Student: The target is a nuclear transport factor 2 family protein from Rhabdothermincola: MSGPDALARRAAQRYVDAVNDADGERLLALFDEHATLLHPTGRYEGHASIRRFYEEIVFAGRARLRPGRLVAEDRTAMLEFFATSPLADADAAPLRTLDVFTVDGNGAITELVVYYL

The starting nanobody is: QVQLQESGGGLVQAGGSLRLSCAASGRTFSIFSMGWFRQAPGKEREFVATINWFVGRTYYTDSVKGRFTISRDNAKNTVYLQMNSLKPDDTAVYYCAAIKLFAFGIRNPDLYNYWGQGTQVTVSS

Here is the predicted structure of the unmutated complex.
């Protein structure tokens, strides 16, 4: 578990856990201080901007992530997940997403790109 | 900082069709989903339909399934409600609404961040 793909895989796994726990401090610790989040709602650079995104959108919306396929190679991990919220009707279909993580040599996330399907 | 404006309401005979439009302006990139609610006289505002802004996933209340279709045109920041096979029970003021929160399929109007002024739909017998 020491290759660059193992670092990326671990970062993606820890990301899902931190989001599901709604733990903003643990989540931000996974990101490099200058990391970039690319989401359809915008480009969020640095810890302050990324914190606002998760607090105001994801945690406020009570997101729950069920992970799907995870593929990692080199410093990139691609993680599929199905997102729901208890604020929504139980029969509303989950949103399907693909997150693409890029990590540095220490395993810190330097870029996260979010695609919705 | 999102403004919503409905149009397309009117009077129509039962069995007829209408298409409502809702144009969004302002900071529209922040919208996660848009939807339609309606309120008949003496009744509470009720959920009709919603569409996810990014992927176009739709969700409808049971009484309109198969008759109403929600759609979007992201280039125009506009959502549409095509209403077919209209019944007198569809008579209401129809409101466009938008939500910023991560969540899809929300029926609770209290969770929607932005609202239009409403457009009257009257279906005569």
């Amino acid at each position: 578990m020491s290759g660059p793909d193992a670092l990326a895989r671990r970062a993606a796994q820890r990301y899902v856990d931190a989001v599901n726990d709604a733990d903003g401090e643990r989540l931000l610790a996974l990101f490099d201080e200058h990391a970039t989040l690319l989401h359809p709602t915008g480009r969020y650079e640095g810890h302050a901007s990324i914190r606002r995104f998760y607090e105001e959108i994801v945690f406020a919306g009570r997101a729950r992530l069920r992970p799907g396929r995870l593929v990692a190679e080199d410093r990139t991990a691609m993680l599929e997940f199905f997102a729901t919220s208890p604020l929504a009707d139980a029969d509303a279909a989950p949103l399907r997403t693909l997150d693409v993580f890029t990590v540095d040599g220490n395993g810190a996330i330097t870029e996260l790109v979010v695609y919705y399907l | 900082q999102v403004q919503l404006q409905e149009s397309g309401g009117g009077l129509v005979q039962a069995g007829g069709s209408l298409r409502l439009s809702c144009a969004a302006s302002g900071r529209t990139f922040s919208i996660f989903s848009m939807g339609w609610f309606r309120q008949a006289p003496g009744k509470e505002r009720e959920f009709v339909a919603t569409i996810n802004w990014f992927v176009g996933r739709t969700y409808y209340t049971d009484s309109v399934k198969g008759r109403f279709t929600i759609s979007r045109d992201n280039a125009k920041n506009t959502v549409y409600l095509q209403m077919n096979s209209l019944k007198p029970d569809d008579t209401a003021v129809y409101y466009c609404a938008a939500i910023k929160l991560f969540a899809f399929g929300i029926r609770n109007p209290d969770l929607y961040n932005y609202w239009g002024q409403g457009t009257q739909v009257t279906v005569s017998s």

Tutor: All the structures and outcomes here are computed, not measured by experiment.

Student: Numbering sequentially along each chain, the binder's I106 in CDR3 rests against target L87 and A88. Is I106L predicted to be neutral for binding?

Tutor: No, detrimental. Leucine keeps A88 but loses L87, and binder Y59 loses its hydrogen bond to target D89. Isoleucine's branching near the backbone probably fits this loop better.

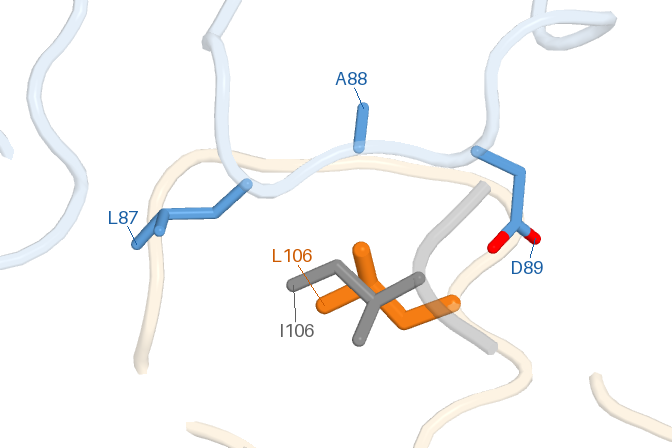
I106L beside target L87, A88 and D89, with the old side chain gray, the new one orange and target residues blue. These views use one predicted model apiece and draw its polar contacts as dashes; the text counts only contacts that most of the models share.

Student: Binder F32 in CDR1 contacts target L95 and Y116, and V55 in CDR2 contacts target Y116 and L117. Are F32M and V55T together a help, a hindrance or neither?

Tutor: A predicted help, making this the running best. M32 keeps Y116, and T55 keeps valine's partners. Binder K100 and F102 gain target I57 and V58, respectively. Flexible methionine may let CDR3 settle closer, but neither edit can be credited alone.

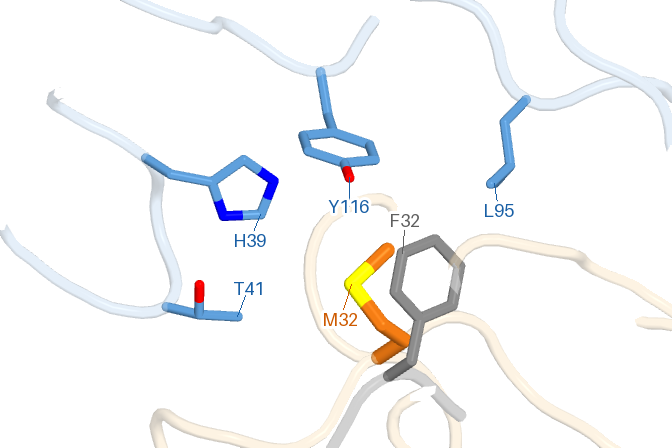
F32M with target H39, T41, L95 and Y116.

Student: Binder I99 in CDR3 has no steady target contact. Is binding preserved, improved or reduced following I99S?

Tutor: Preserved, by prediction, so the running best stays. Serine makes no steady contact either. Some contacts elsewhere lapse, but this side chain seems to matter little for recognition.

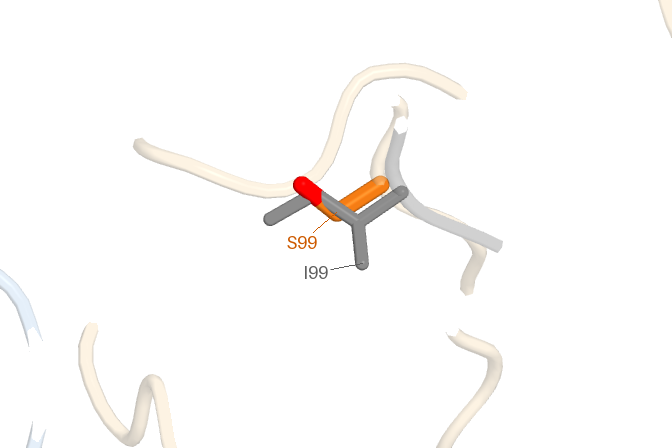
I99S, with no target residue near enough to draw.

Student: Binder S30 in CDR1 just grazes target T41. Does S30N make a better binder?

Tutor: No, the model expects a worse one. Asparagine lies against T41, but binder F29 loses that contact and K100 loses target I57. The larger side chain may nudge its neighbors out of place.

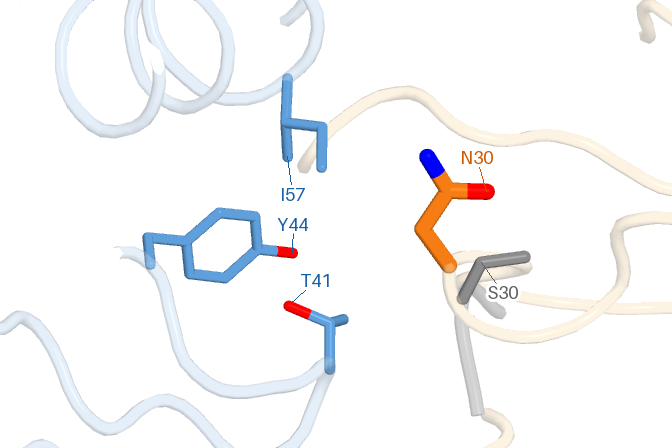
S30N with target T41, Y44 and I57.

Student: Back to binder I106, against target L87 and A88. Sort I106N: stronger binder, weaker binder or no change.

Tutor: A much weaker binder, as modelled. Asparagine hydrogen-bonds to the L87 backbone, but the pose shifts and binder Y59 loses its hydrogen bonds to target D89 and D91. A polar bond apparently cannot replace isoleucine's nonpolar fit.

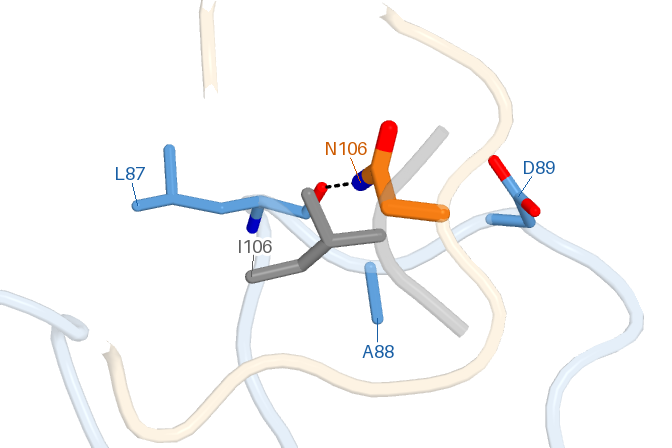
I106N with target L87, A88 and D89.

Student: Binder F102 in CDR3 makes a backbone hydrogen bond with target I57 and contacts I57, V58, A63, A83, L95 and Y116. Is F102L neutral?

Tutor: No, it's predicted to be beneficial and becomes the running best. Leucine gives up A63 and A83 but keeps the rest, including the backbone bond. This largely hydrophobic pocket may accommodate it more comfortably than a rigid ring.

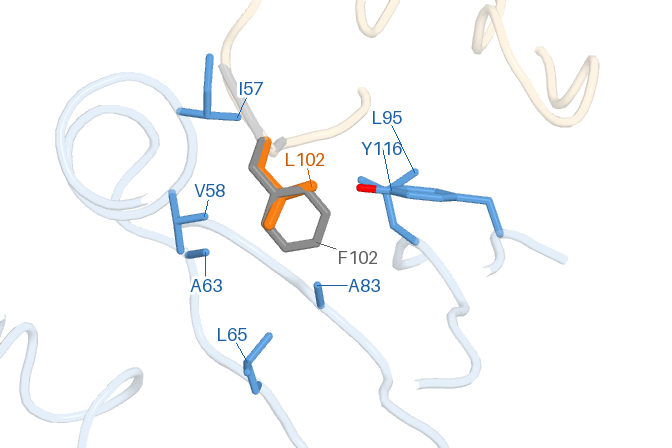
F102L amid target I57, V58, A63, A83, L95 and Y116.

Student: Binder F29 in CDR1 only brushes target P40 and T41. What's your verdict on F29S: help, hindrance or neither?

Tutor: Neither, really, in the prediction, and it isn't kept. Serine brushes the same residues, suggesting the ring adds little at this edge.

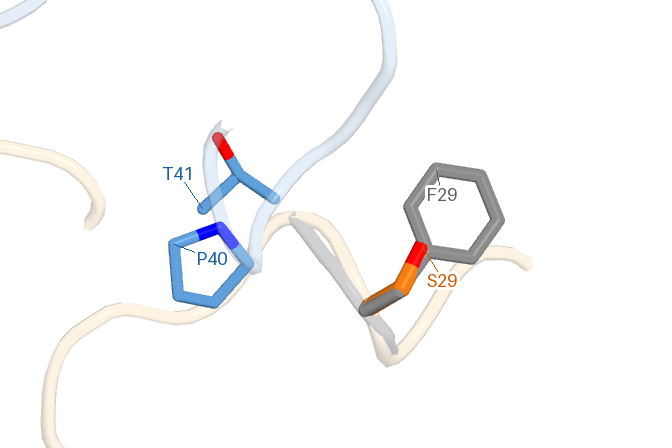
F29S near target P40 and T41.

Student: Binder T55 sits against target Y116 and L117. Does T55Y preserve, improve or reduce binding?

Tutor: It greatly reduces predicted binding. Tyrosine keeps both and adds target L95, while binder R57 gains target A93. Those contacts don't explain the drop, though the ring may crowd a spot that suits valine or threonine.

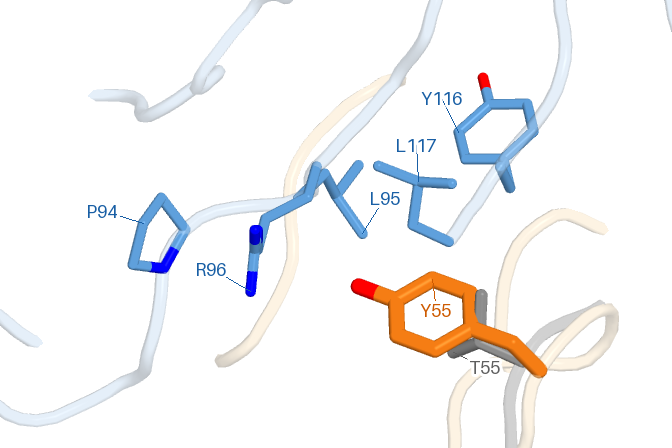
T55Y with target L95, Y116 and L117.

Student: In CDR3, binder A103 skims target G61, S85 and L95, and L111 leans on target L87. Do A103S and L111I together make a better binder?

Tutor: No, a far worse one is predicted. S103 only skims A88 and L95, and I111 scarcely reaches L87. Binder Y59 loses target D89, although R107 gains a backbone hydrogen bond there. Either added polarity or altered branching could unsettle the loop.

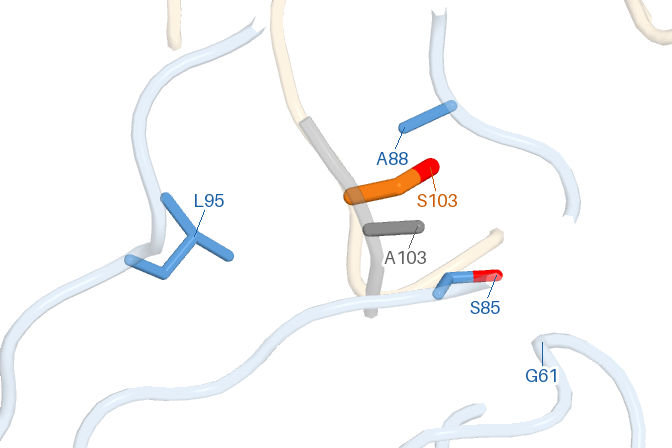
A103S with target G61, S85, A88 and L95.

Student: Binder Y59 in CDR2 hydrogen-bonds to target D89 and lies along D89, D91 and A92. Where does Y59K fall: stronger, weaker or unchanged?

Tutor: Much weaker, computationally. Lysine forms a salt bridge with D91 but loses A92 and the hydrogen bond to D89. Binder G105 also loses its backbone bond with D89. Tyrosine's ring and hydroxyl likely hold this acidic loop in a way charge alone cannot.

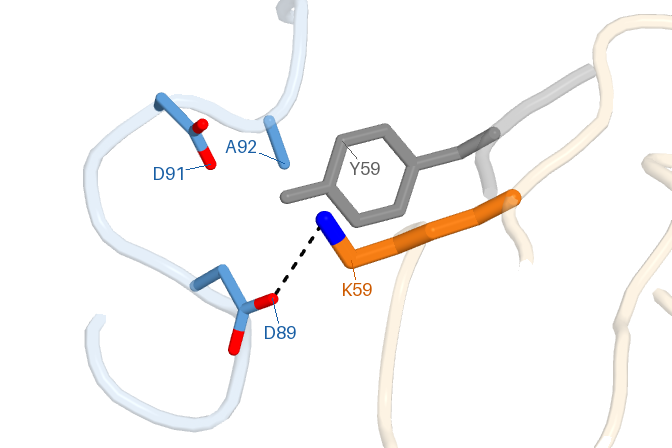
Y59K with target D89, D91 and A92.

Student: Binder L101 in CDR3 covers target A60 and G61. Is L101P a neutral change?

Tutor: No, it's predicted to be severely detrimental. Proline retains only A60, and binder M32 and T55 lose target Y116. Proline covers less of the helix and restricts the backbone, which may distort CDR3.

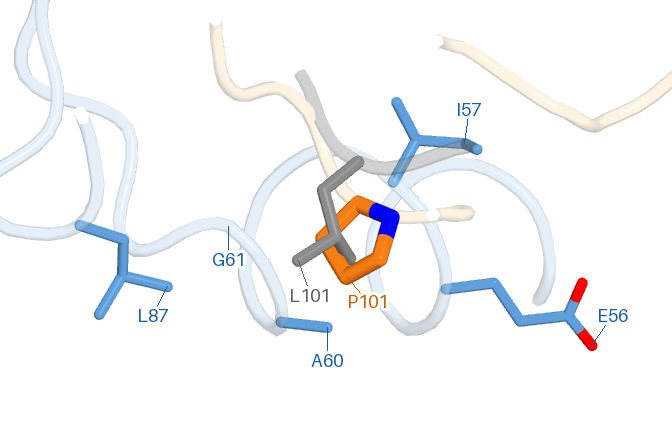
L101P with target I57, A60 and G61.

Student: Binder R57 in CDR2 makes only glancing contact with target A93 and P94. Would R57I help, hinder or do neither?

Tutor: It's expected to help, and becomes the running best. Isoleucine settles against A93, and binder N52 gains target L95. A compact hydrophobic side chain plausibly suits this nonpolar stretch better than a long charged one.

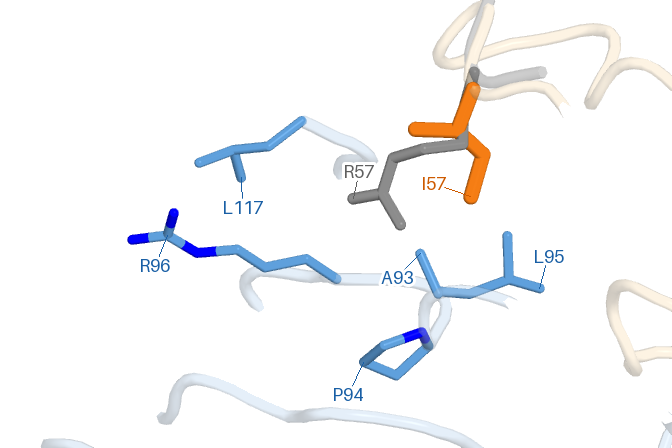
Binder R57I with target A93, P94 and L95.

Student: Again take binder L101, over target A60 and G61. Is binding preserved, improved or reduced with L101N?

Tutor: Sharply reduced, in the model. Asparagine keeps both and adds target I57, but binder L102 loses target L95 and Y116. Together with proline, this suggests leucine's shape and nonpolar surface help seat its neighbor.

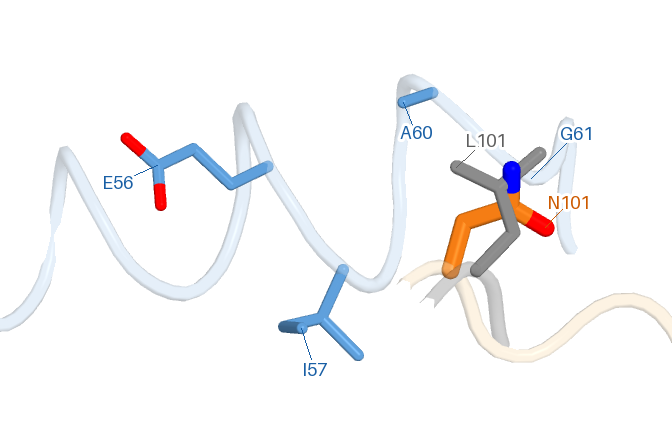
L101N with target I57, A60 and G61.

Student: Binder L101 covers that same patch, while L102 contacts target I57, V58, L95 and Y116. Do L101Y and L102Y together improve the binder?

Tutor: No, they're predicted to make it far worse. The tyrosines keep those contacts and Y102 adds target A83, though binder K100 loses target I57. Crowding or a buried hydroxyl could be responsible, but neither edit can be singled out.

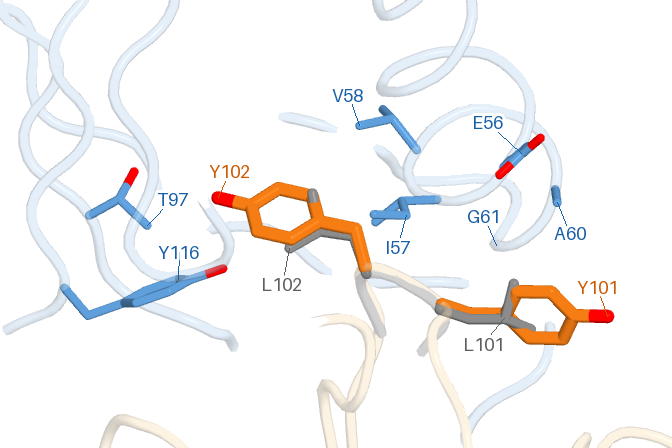
L101Y and L102Y with target I57, V58, A60, G61 and Y116.

Student: Binder F29 brushes target P40 and T41, and N52 in CDR2 touches target L95. Sort F29W with N52D: stronger, weaker or no change.

Tutor: Much weaker, by prediction. W29 rests on T41, D52 hardly reaches L95, and binder T55, K100 and L102 each give up contact with part of the target. A negative charge beside L95 may be costly, but tryptophan's bulk could also be to blame.

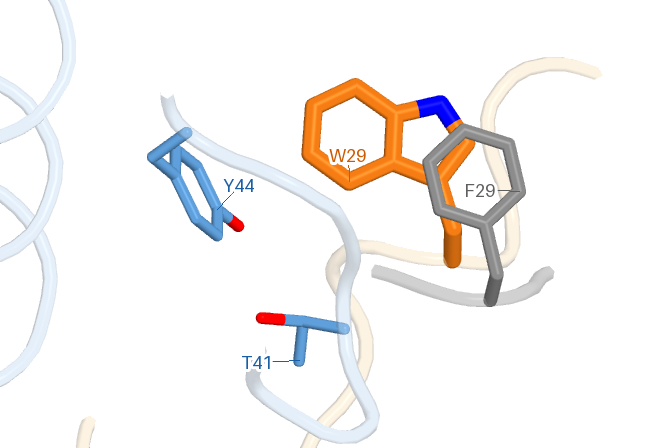
F29W with target T41 and Y44.

Student: Binder L111 leans on target L87. Is L111Y neutral for binding?

Tutor: Yes, neutral as modelled, so the running best stands. Tyrosine keeps the L87 contact, suggesting there is room for a ring but no advantage in one.

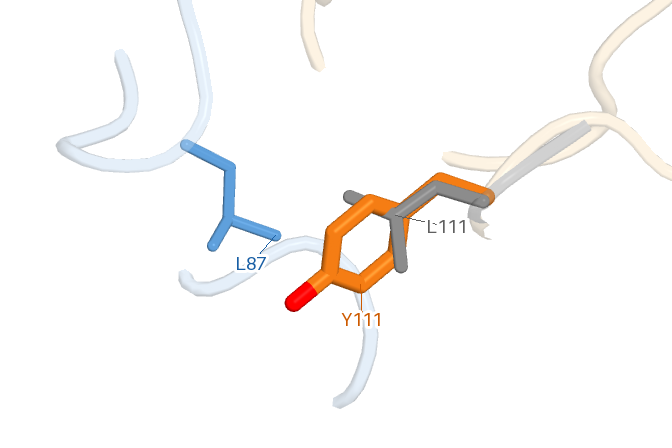
L111Y beside target L87.

Student: In CDR2, binder F54 lies against target P40, T41 and Y116, and the binder's I57 against target A93. What's the verdict on F54K with I57V?

Tutor: A major predicted hindrance. The model finds no reliable placement for this variant, so its contacts are unknown. Trading a ring for a charge on a largely nonpolar patch is a plausible cause, but the shorter valine may contribute.

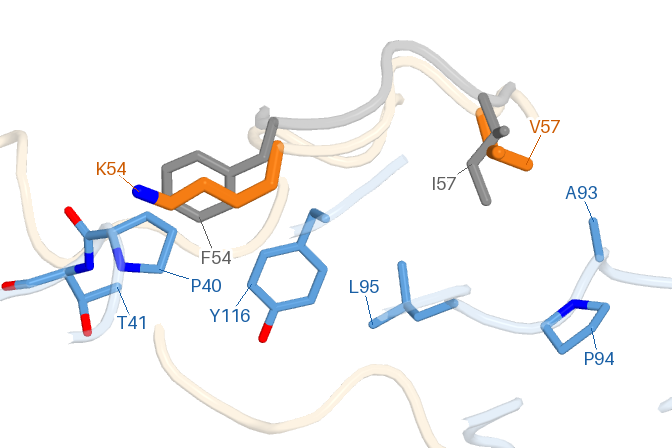
F54K and binder I57V laid onto the earlier design's pose, with target P40, T41, A93 and Y116.

Student: Binder F29 still only skirts target P40 and T41. Does F29L preserve, improve or reduce binding?

Tutor: Predicted binding is preserved, and the edit isn't kept. Leucine skirts the same residues, as serine does, so this position appears tolerant.

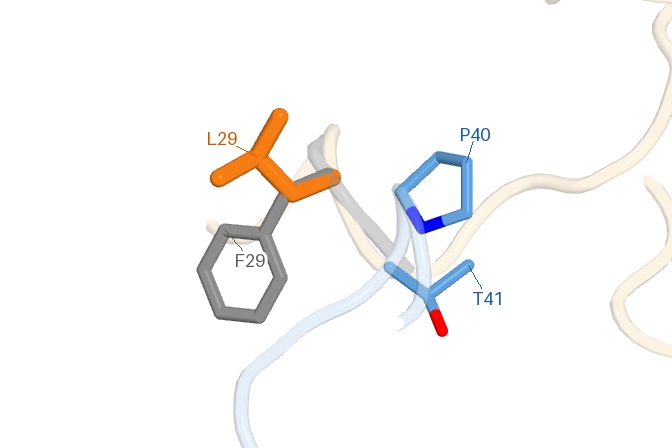
F29L near target P40 and T41.

Student: Which design comes out best overall?

Tutor: The one carrying F32M, V55T, R57I and F102L, with a confidently modelled interface and far better predicted binding than the start: QVQLQESGGGLVQAGGSLRLSCAASGRTFSIMSMGWFRQAPGKEREFVATINWFTGITYYTDSVKGRFTISRDNAKNTVYLQMNSLKPDDTAVYYCAAIKLLAFGIRNPDLYNYWGQGTQVTVSS

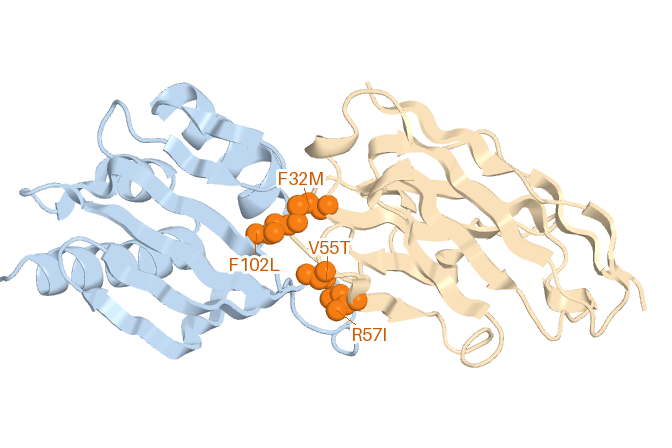
The final complex, with the target pale blue, the binder pale orange and side chains that differ from the start as orange spheres.

Student: So what does this target want from a binder?

Tutor: The predictions favor closely fitted nonpolar side chains. In CDR3, that means leucine at 101 over target A60 and G61, leucine at 102 between target I57, V58, L95 and Y116, and isoleucine at 106 against target L87 and A88. Binder F104 adds contact with target A92 and L95.

Around target Y116, they favor keeping binder F54, with methionine at 32 and a small residue such as threonine at 55. Isoleucine at binder position 57 suits target A93.

The modelled polar anchors are binder Y59's hydrogen bond and R107's salt bridge to target D89, plus backbone bonds from binder G105 to D89 and from L102 to target I57.

Binder positions 29, 99 and 111 tolerate the single edits tried. The predictions argue against asparagine at 30, 101 or 106, leucine at 106, proline at 101, lysine at 59 and tyrosine at 55. On this surface, fit appears to count for more than added contacts.